The target was a transposase IS200-like domain-containing protein from the Bacteroidota/Chlorobiota group.

Target sequence: MEFTSHELYHVYNRGNNQQPIFYERENYLFFIKKMRRHLTNCSEVLAYCLMPNHFHWLLFVNDTEDSNSRHPLNQKIGTLFSSYTQSINKRYDRTGSLFQQKTKSIHIDSKKQAITTFFYIHQNPIRAQLVGEMADWPYSSVPDYMGKRRGTLVNKECAYSLLDLDSDSVTNKSKKDLDF

Starting minibinder: MTLEEQLEATKKIMMAIWDKMQAFIDAELEDSDSPEQNMKDLDTLKPLAKEYLKYWAVAKALIALIAAQ

Co-folded model of the target and the binder:
Amino acid sequence: MEFTSHELYHVYNRGNNQQPIFYERENYLFFIKKMRRHLTNCSEVLAYCLMPNHFHWLLFVNDTEDSNSRHPLNQKIGTLFSSYTQSINKRYDRTGSLFQQKTKSIHIDSKKQAITTFFYIHQNPIRAQLVGEMADWPYSSVPDYMGKRRGTLVNKECAYSLLDLDSDSVTNKSKKDLDF
Amino acid sequence: MTLEEQLEATKKIMMAIWDKMQAFIDAELEDSDSPEQNMKDLDTLKPLAKEYLKYWAVAKALIALIAAQ
């Protein structure tokens, strides 16, 4: 994967053979810790949703130091997956890869597409019938946007600015099954 | 206590538990990717995640009772 500074990307992957990525509830929080450690130095997380067998991120790619023409984010994502997989393998007596070989990355080149993706990511738990309301799924960024918790992984101000949204509109749309 | 007061108290407890988990998640440790540290992290998070979801279930029940009034 290649990432360009100051661009938006929808990044997602899934478990091999649709197997779970997250076996127990603390696995989700452990993965969030890995996201904070590995993603936030070179990108802003605008939205995320961690599903039992897949995940979705909306990322804004930051500038780097005077390093090179290749953005380091792809390598950091690889390190995140390796570290998480090694830990899960050790905890649950597994071997081999946990994630599919190719992580998907979609470049987002319009504000309309960014807004659509932002809400699509947050709607996953309802569409998968895991919960009745988006905010009832603790392993997405929705509870942070709705003020139900004080997580620091998502950069809400960056999301509001880039998507031309405000907290009231996000809160209202997150309480509904929204089609634009 | 009214149901609404019980819900506010429950939300305050949930926020306090989340703040503990968030402080742990935000902590940068020099060896945080070591196999030993990763297992310790999972062990630390397990009881906090369980406690948070317990109060999350209580909050949902209180919301349903308030709506039924």

All structures and binding outcomes here were predicted from models of the complex, not measured.

The first candidate, p.Trp56Lys, outperformed the starting design in silico. On the binder's second helix, tryptophan had rested against the target's Asp136 and Pro138. Lysine kept both contacts and added a hydrogen bond to the Asp136 backbone. A flexible, positive side chain probably suited this acidic spot better, and the candidate became the current lead.

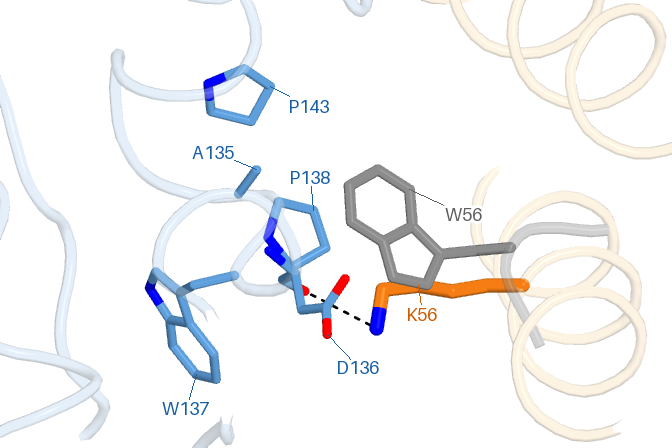
The p.Trp56Lys swap near target Asp136 and Pro138, with the old side chain in gray, the new one in orange and target residues in blue. Here and below, any dashes link polar atoms that lie close in one sampled model; some don't hold up in repeat predictions, and the text doesn't count them.

Pairing p.Met39Trp with p.Leu45Met sharply decreased predicted affinity. In the current lead's second helix, Met39 lay against target Ser87 and Lys90, while Leu45 covered target Leu29 and Phe30. The candidate could not be placed reliably on the target. Tryptophan may have been too bulky, or methionine a poorer fit for the hydrophobic patch.

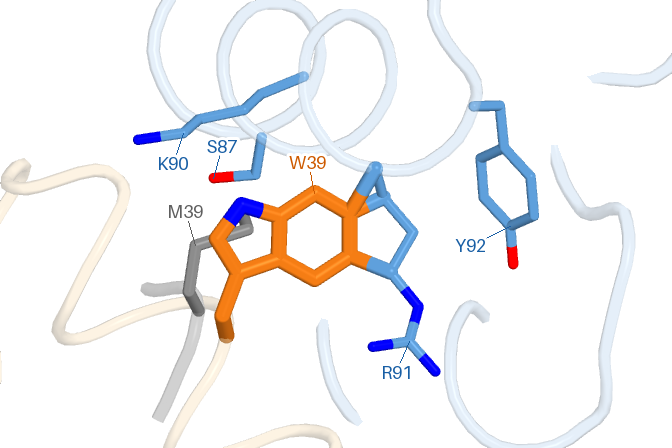
The p.Met39Trp swap with target Ser87, Lys90, Arg91 and Tyr92.

With p.Trp18Gln and p.Phe24Val, predicted affinity increased. Both swaps removed aromatic rings from the first helix. Gln18 still touched target Arg149 but gave up target Leu29, and Val24 made a backbone hydrogen bond to target Lys33, where phenylalanine had packed. Nearby, binder Glu28 gained a salt bridge to target Arg36. Smaller side chains may have let the helix settle better, though neither swap was tested alone. Both joined the current lead.

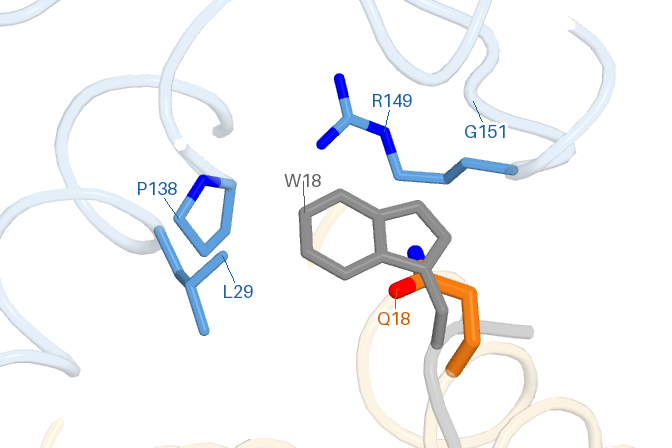
The p.Trp18Gln swap beside target Leu29 and Arg149.

The p.Lys11Arg candidate performed about as well as the current lead in silico. Lys11, on the binder's first helix, had leaned on target Phe180, whereas arginine found no lasting partner. That contact apparently mattered little, and the swap was not kept.

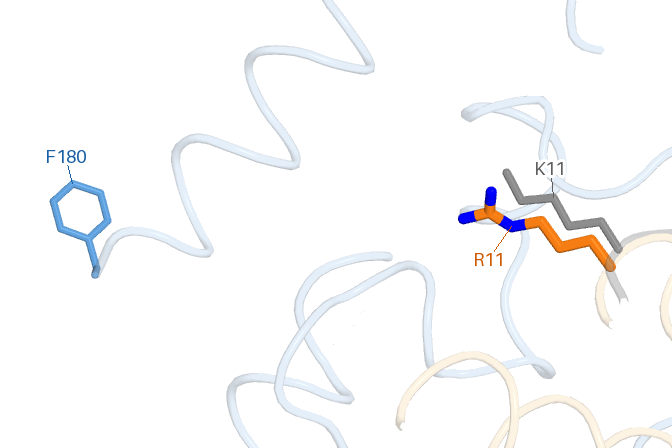
The p.Lys11Arg swap and target Phe180.

A candidate carrying p.Gln22Arg and p.Asp26Lys was expected to be a much weaker binder. Both original first-helix residues had hydrogen-bonded to target Thr152, and Asp26 had also formed a salt bridge with target Arg36. The binder now sat differently: its Arg22 paired with target Asp136 but approached the positive target Lys148, and its Lys26 had no stable contact. Adding positive charge opposite an already basic surface was a likely cause.

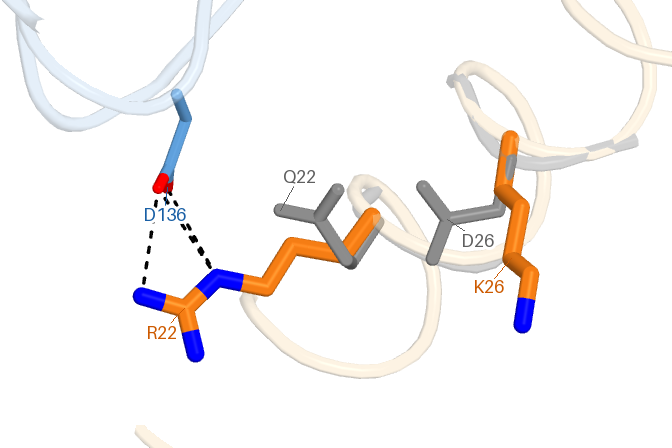
The p.Gln22Arg and p.Asp26Lys swaps with target Asp136, the old binder overlaid on the new pose.

Next came p.Asp19Asn with p.Asp33Asn, and predicted affinity fell steeply. Asp19, on the binder's first helix, had paired with target Arg150. Asp33, in the binder's connecting loop, had formed salt bridges to target Lys34 and Arg37 and hydrogen bonds to target His38 and Ser83. No dependable arrangement emerged for the candidate. Asparagine has nearly the shape of aspartate but is neutral, which pointed to the importance of charge at one or both sites.

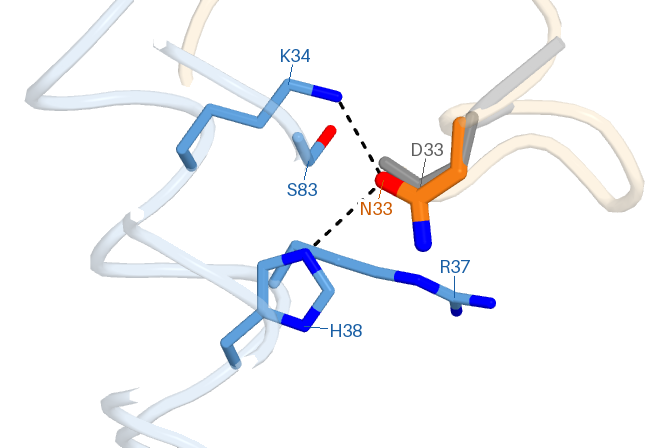
The p.Asp33Asn swap among target Lys34, Arg37, His38 and Ser83.

Combining p.Ala27Gln and p.Asn38Ser left predicted affinity essentially unchanged. Binder loop position 27 only grazed target Lys33 with either side chain. On the second helix, Ser38 preserved asparagine's contact with target Phe30 and its hydrogen bond to target Ser87, but lost the bond to target Lys34. A smaller polar residue seemed adequate there, and the current lead stayed as it was.

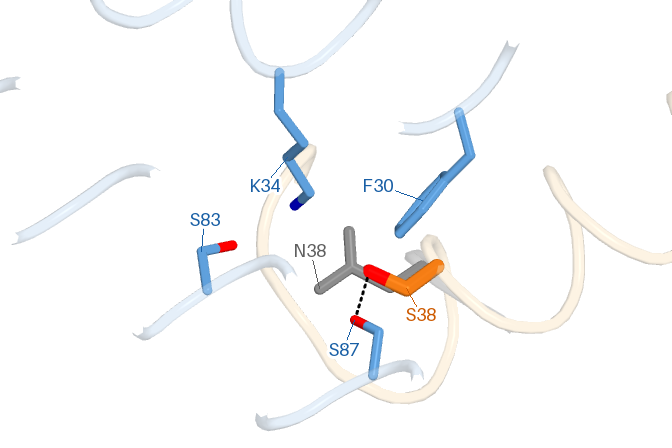
The p.Asn38Ser swap with target Phe30, Lys34, Ser83 and Ser87.

The p.Ile63Lys candidate was expected to bind about as strongly as the current lead. Late in the second helix, isoleucine had touched target Asp179 and Phe180, while lysine instead sat near the like-charged target Lys148. These changes looked unfavorable, so the contacts did not explain the tie. The swap was set aside.

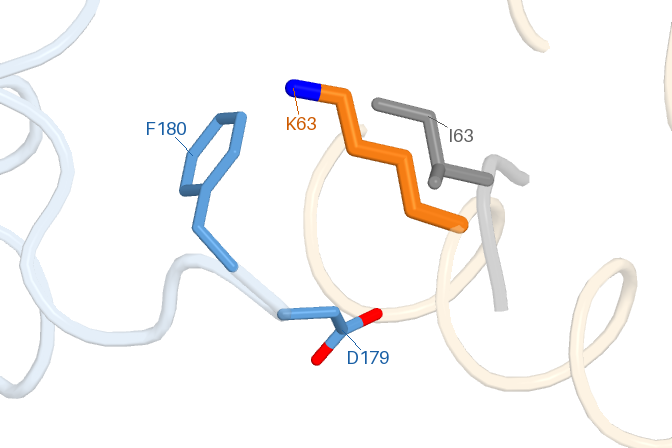
The p.Ile63Lys swap alongside target Asp179 and Phe180.

Together, p.Lys46Gln and p.Lys60Arg made no appreciable difference in silico. On the binder's second helix, Lys46 had formed salt bridges with target Glu24 and Glu26. Glutamine gave these up but stayed against Glu26 and hydrogen-bonded to target Arg91, perhaps in compensation. Binder Arg60 retained lysine's salt bridge to target Asp136. Neither swap was carried forward.

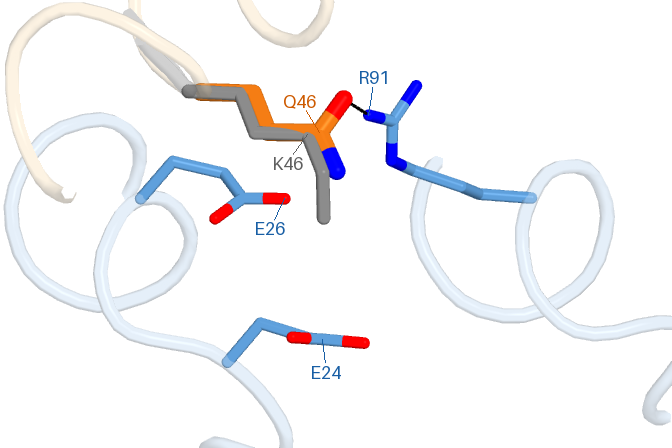
The p.Lys46Gln swap with target Glu24, Glu26 and Arg91.

The candidate with p.Leu29Trp and p.Asp43Trp underperformed by a wide margin in silico. In the binder's loop, Leu29 had only brushed target Arg37, whereas tryptophan lay across target Lys33, Lys34 and Arg37. On the second helix, Trp43 touched target Glu24, Glu26 and Arg91, but aspartate's salt bridge to Arg91 was gone. The binder shifted, and its Gln22 lost a hydrogen bond to target Thr152. The extra bulk apparently could not make up for the disrupted polar contacts.

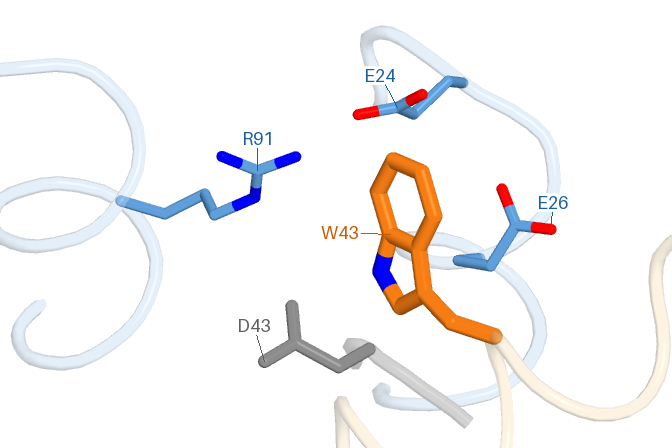
The p.Asp43Trp swap near target Glu24, Glu26 and Arg91.

Introducing p.Val24Gln and p.Leu42Ser greatly decreased predicted affinity. Binder Val24 had made its backbone hydrogen bond to target Lys33, and Leu42, on the second helix, had nestled against target Glu26, Phe30 and Arg91. The modeled complex was too uncertain to reveal new contacts. Small, polar serine plausibly left Phe30 poorly covered, although the swap at position 24 may also have contributed.

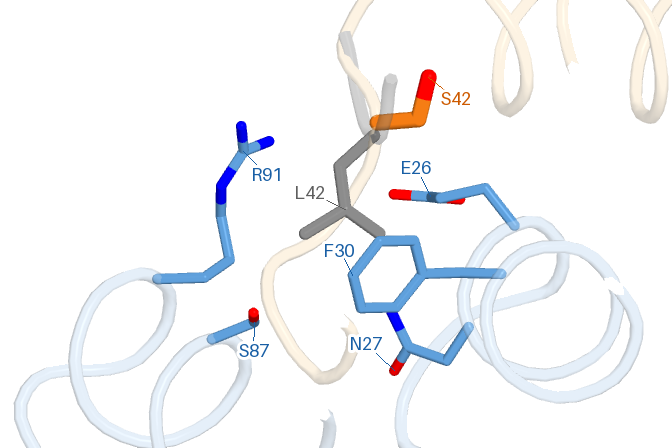
The p.Leu42Ser swap with target Glu26, Phe30 and Arg91, the candidate overlaid on the earlier design's pose.

The pair p.Met21Glu and p.Tyr52Trp was expected to give a stronger binder. On the first helix, Glu21 kept methionine's contact with target Leu29 and added a salt bridge to target Arg25. On the second, Tyr52 had lacked a consistent partner, but tryptophan reached target Arg25 and Pro138. An acid to match arginine's charge and a broad ring to lie against it may both have helped, despite some hydrogen bonds lost elsewhere. This candidate became the current lead.

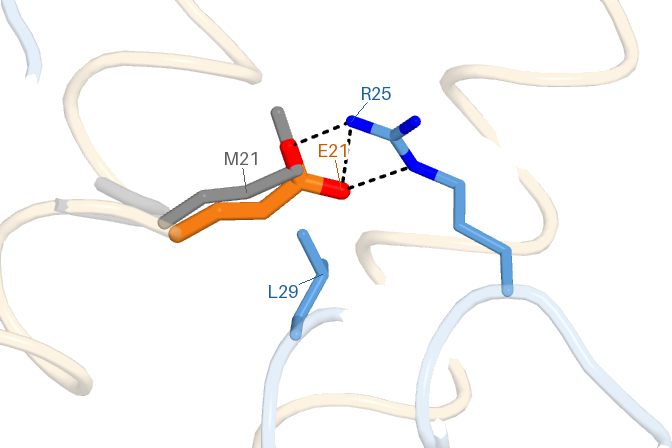
The p.Met21Glu swap beside target Arg25 and Leu29.

With p.Leu29Ile and p.Ala49Ser, predicted affinity held steady. Isoleucine in the binder's loop lost leucine's faint contact with target Arg37, while serine on the second helix sat against target Arg25 and Glu26 just as alanine had. The similar sizes probably left the fit intact, and neither swap was adopted.

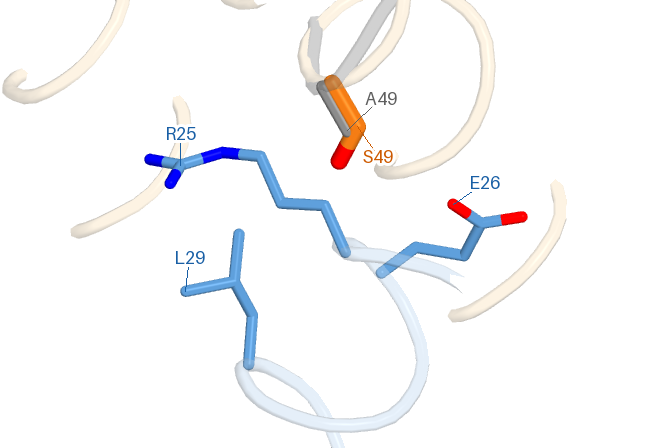
The p.Ala49Ser swap with target Arg25, Glu26 and Leu29.

On its own, p.Asp26Pro underperformed the current lead in silico. Proline touched target Lys33 but lost aspartate's salt bridge to target Arg36 and hydrogen bond to target Thr152. Next door, binder Ile25 came away from target Leu29 and Ile32. Proline may have distorted the end of the first helix, but the earlier candidate with lysine here was also consistent with a need for the acid itself.

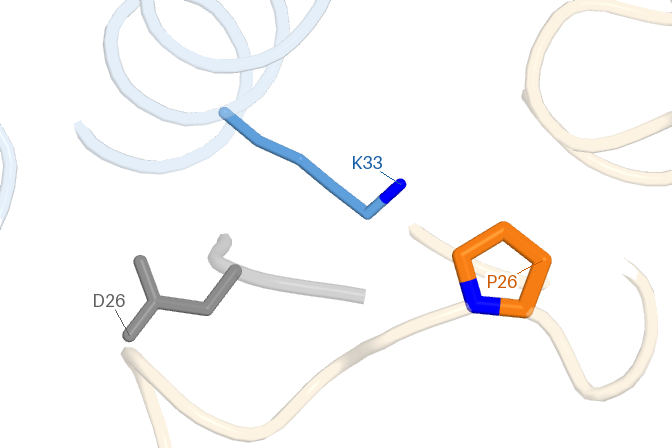
The p.Asp26Pro swap and target Lys33, the old binder overlaid on the new pose.

The p.Leu29Gln candidate roughly matched the current lead in predicted affinity. Glutamine traded a glancing contact with target Arg37 for a hydrogen bond to target Lys33. Such bonds often add little when water competes for them, which may have been the case in this loop. The swap was not retained.

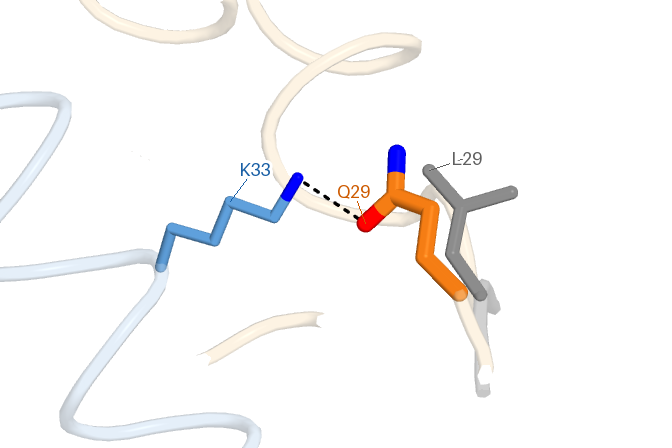
The p.Leu29Gln swap next to target Lys33.

The best design overall carried p.Trp18Gln, p.Met21Glu, p.Phe24Val, p.Tyr52Trp and p.Trp56Lys, and was expected to be a far stronger binder than the start.

Its sequence: MTLEEQLEATKKIMMAIQDKEQAVIDAELEDSDSPEQNMKDLDTLKPLAKEWLKYKAVAKALIALIAAQ

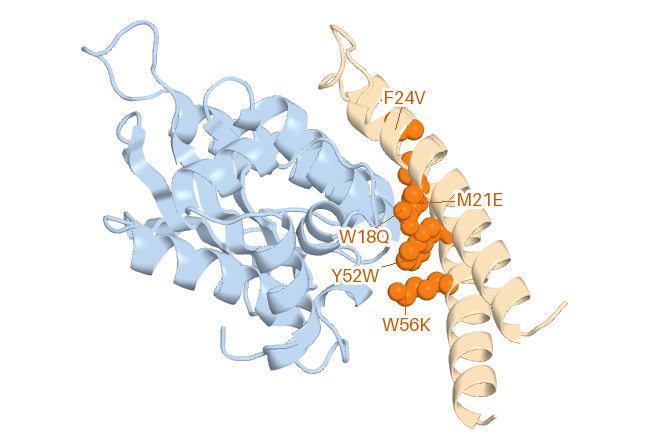
The whole final complex, with the target in pale blue, the binder in pale orange and side chains that differ from the start as orange spheres.

Against this largely basic site, the predictions favored acidic binder residues: Asp19 facing target Arg150, Glu21 facing Arg25, Asp26 and Glu28 facing Arg36, Asp33 facing Lys34 and Arg37, Asp41 facing Lys33, and Asp43 facing Arg91. Of these, only Asp26 was changed alone. The favored design also placed hydrophobic Ile25, Leu42 and Leu45 over the target's Leu29 and Phe30 patch, with binder Met39 against target Lys90 and Arg91 and binder Gln22 hydrogen-bonding to target Thr152. Lysine was preferred to tryptophan at binder position 56, as were smaller residues at 18 and 24 together, while Trp52 did well alongside Glu21. Binder positions 11, 27, 29, 38, 46, 49, 60 and 63 tolerated some variation. The predictions argued against neutralizing or reversing the interface acids, putting proline at 26, and combinations that put tryptophan at 39 or 43 or a small polar residue at 42.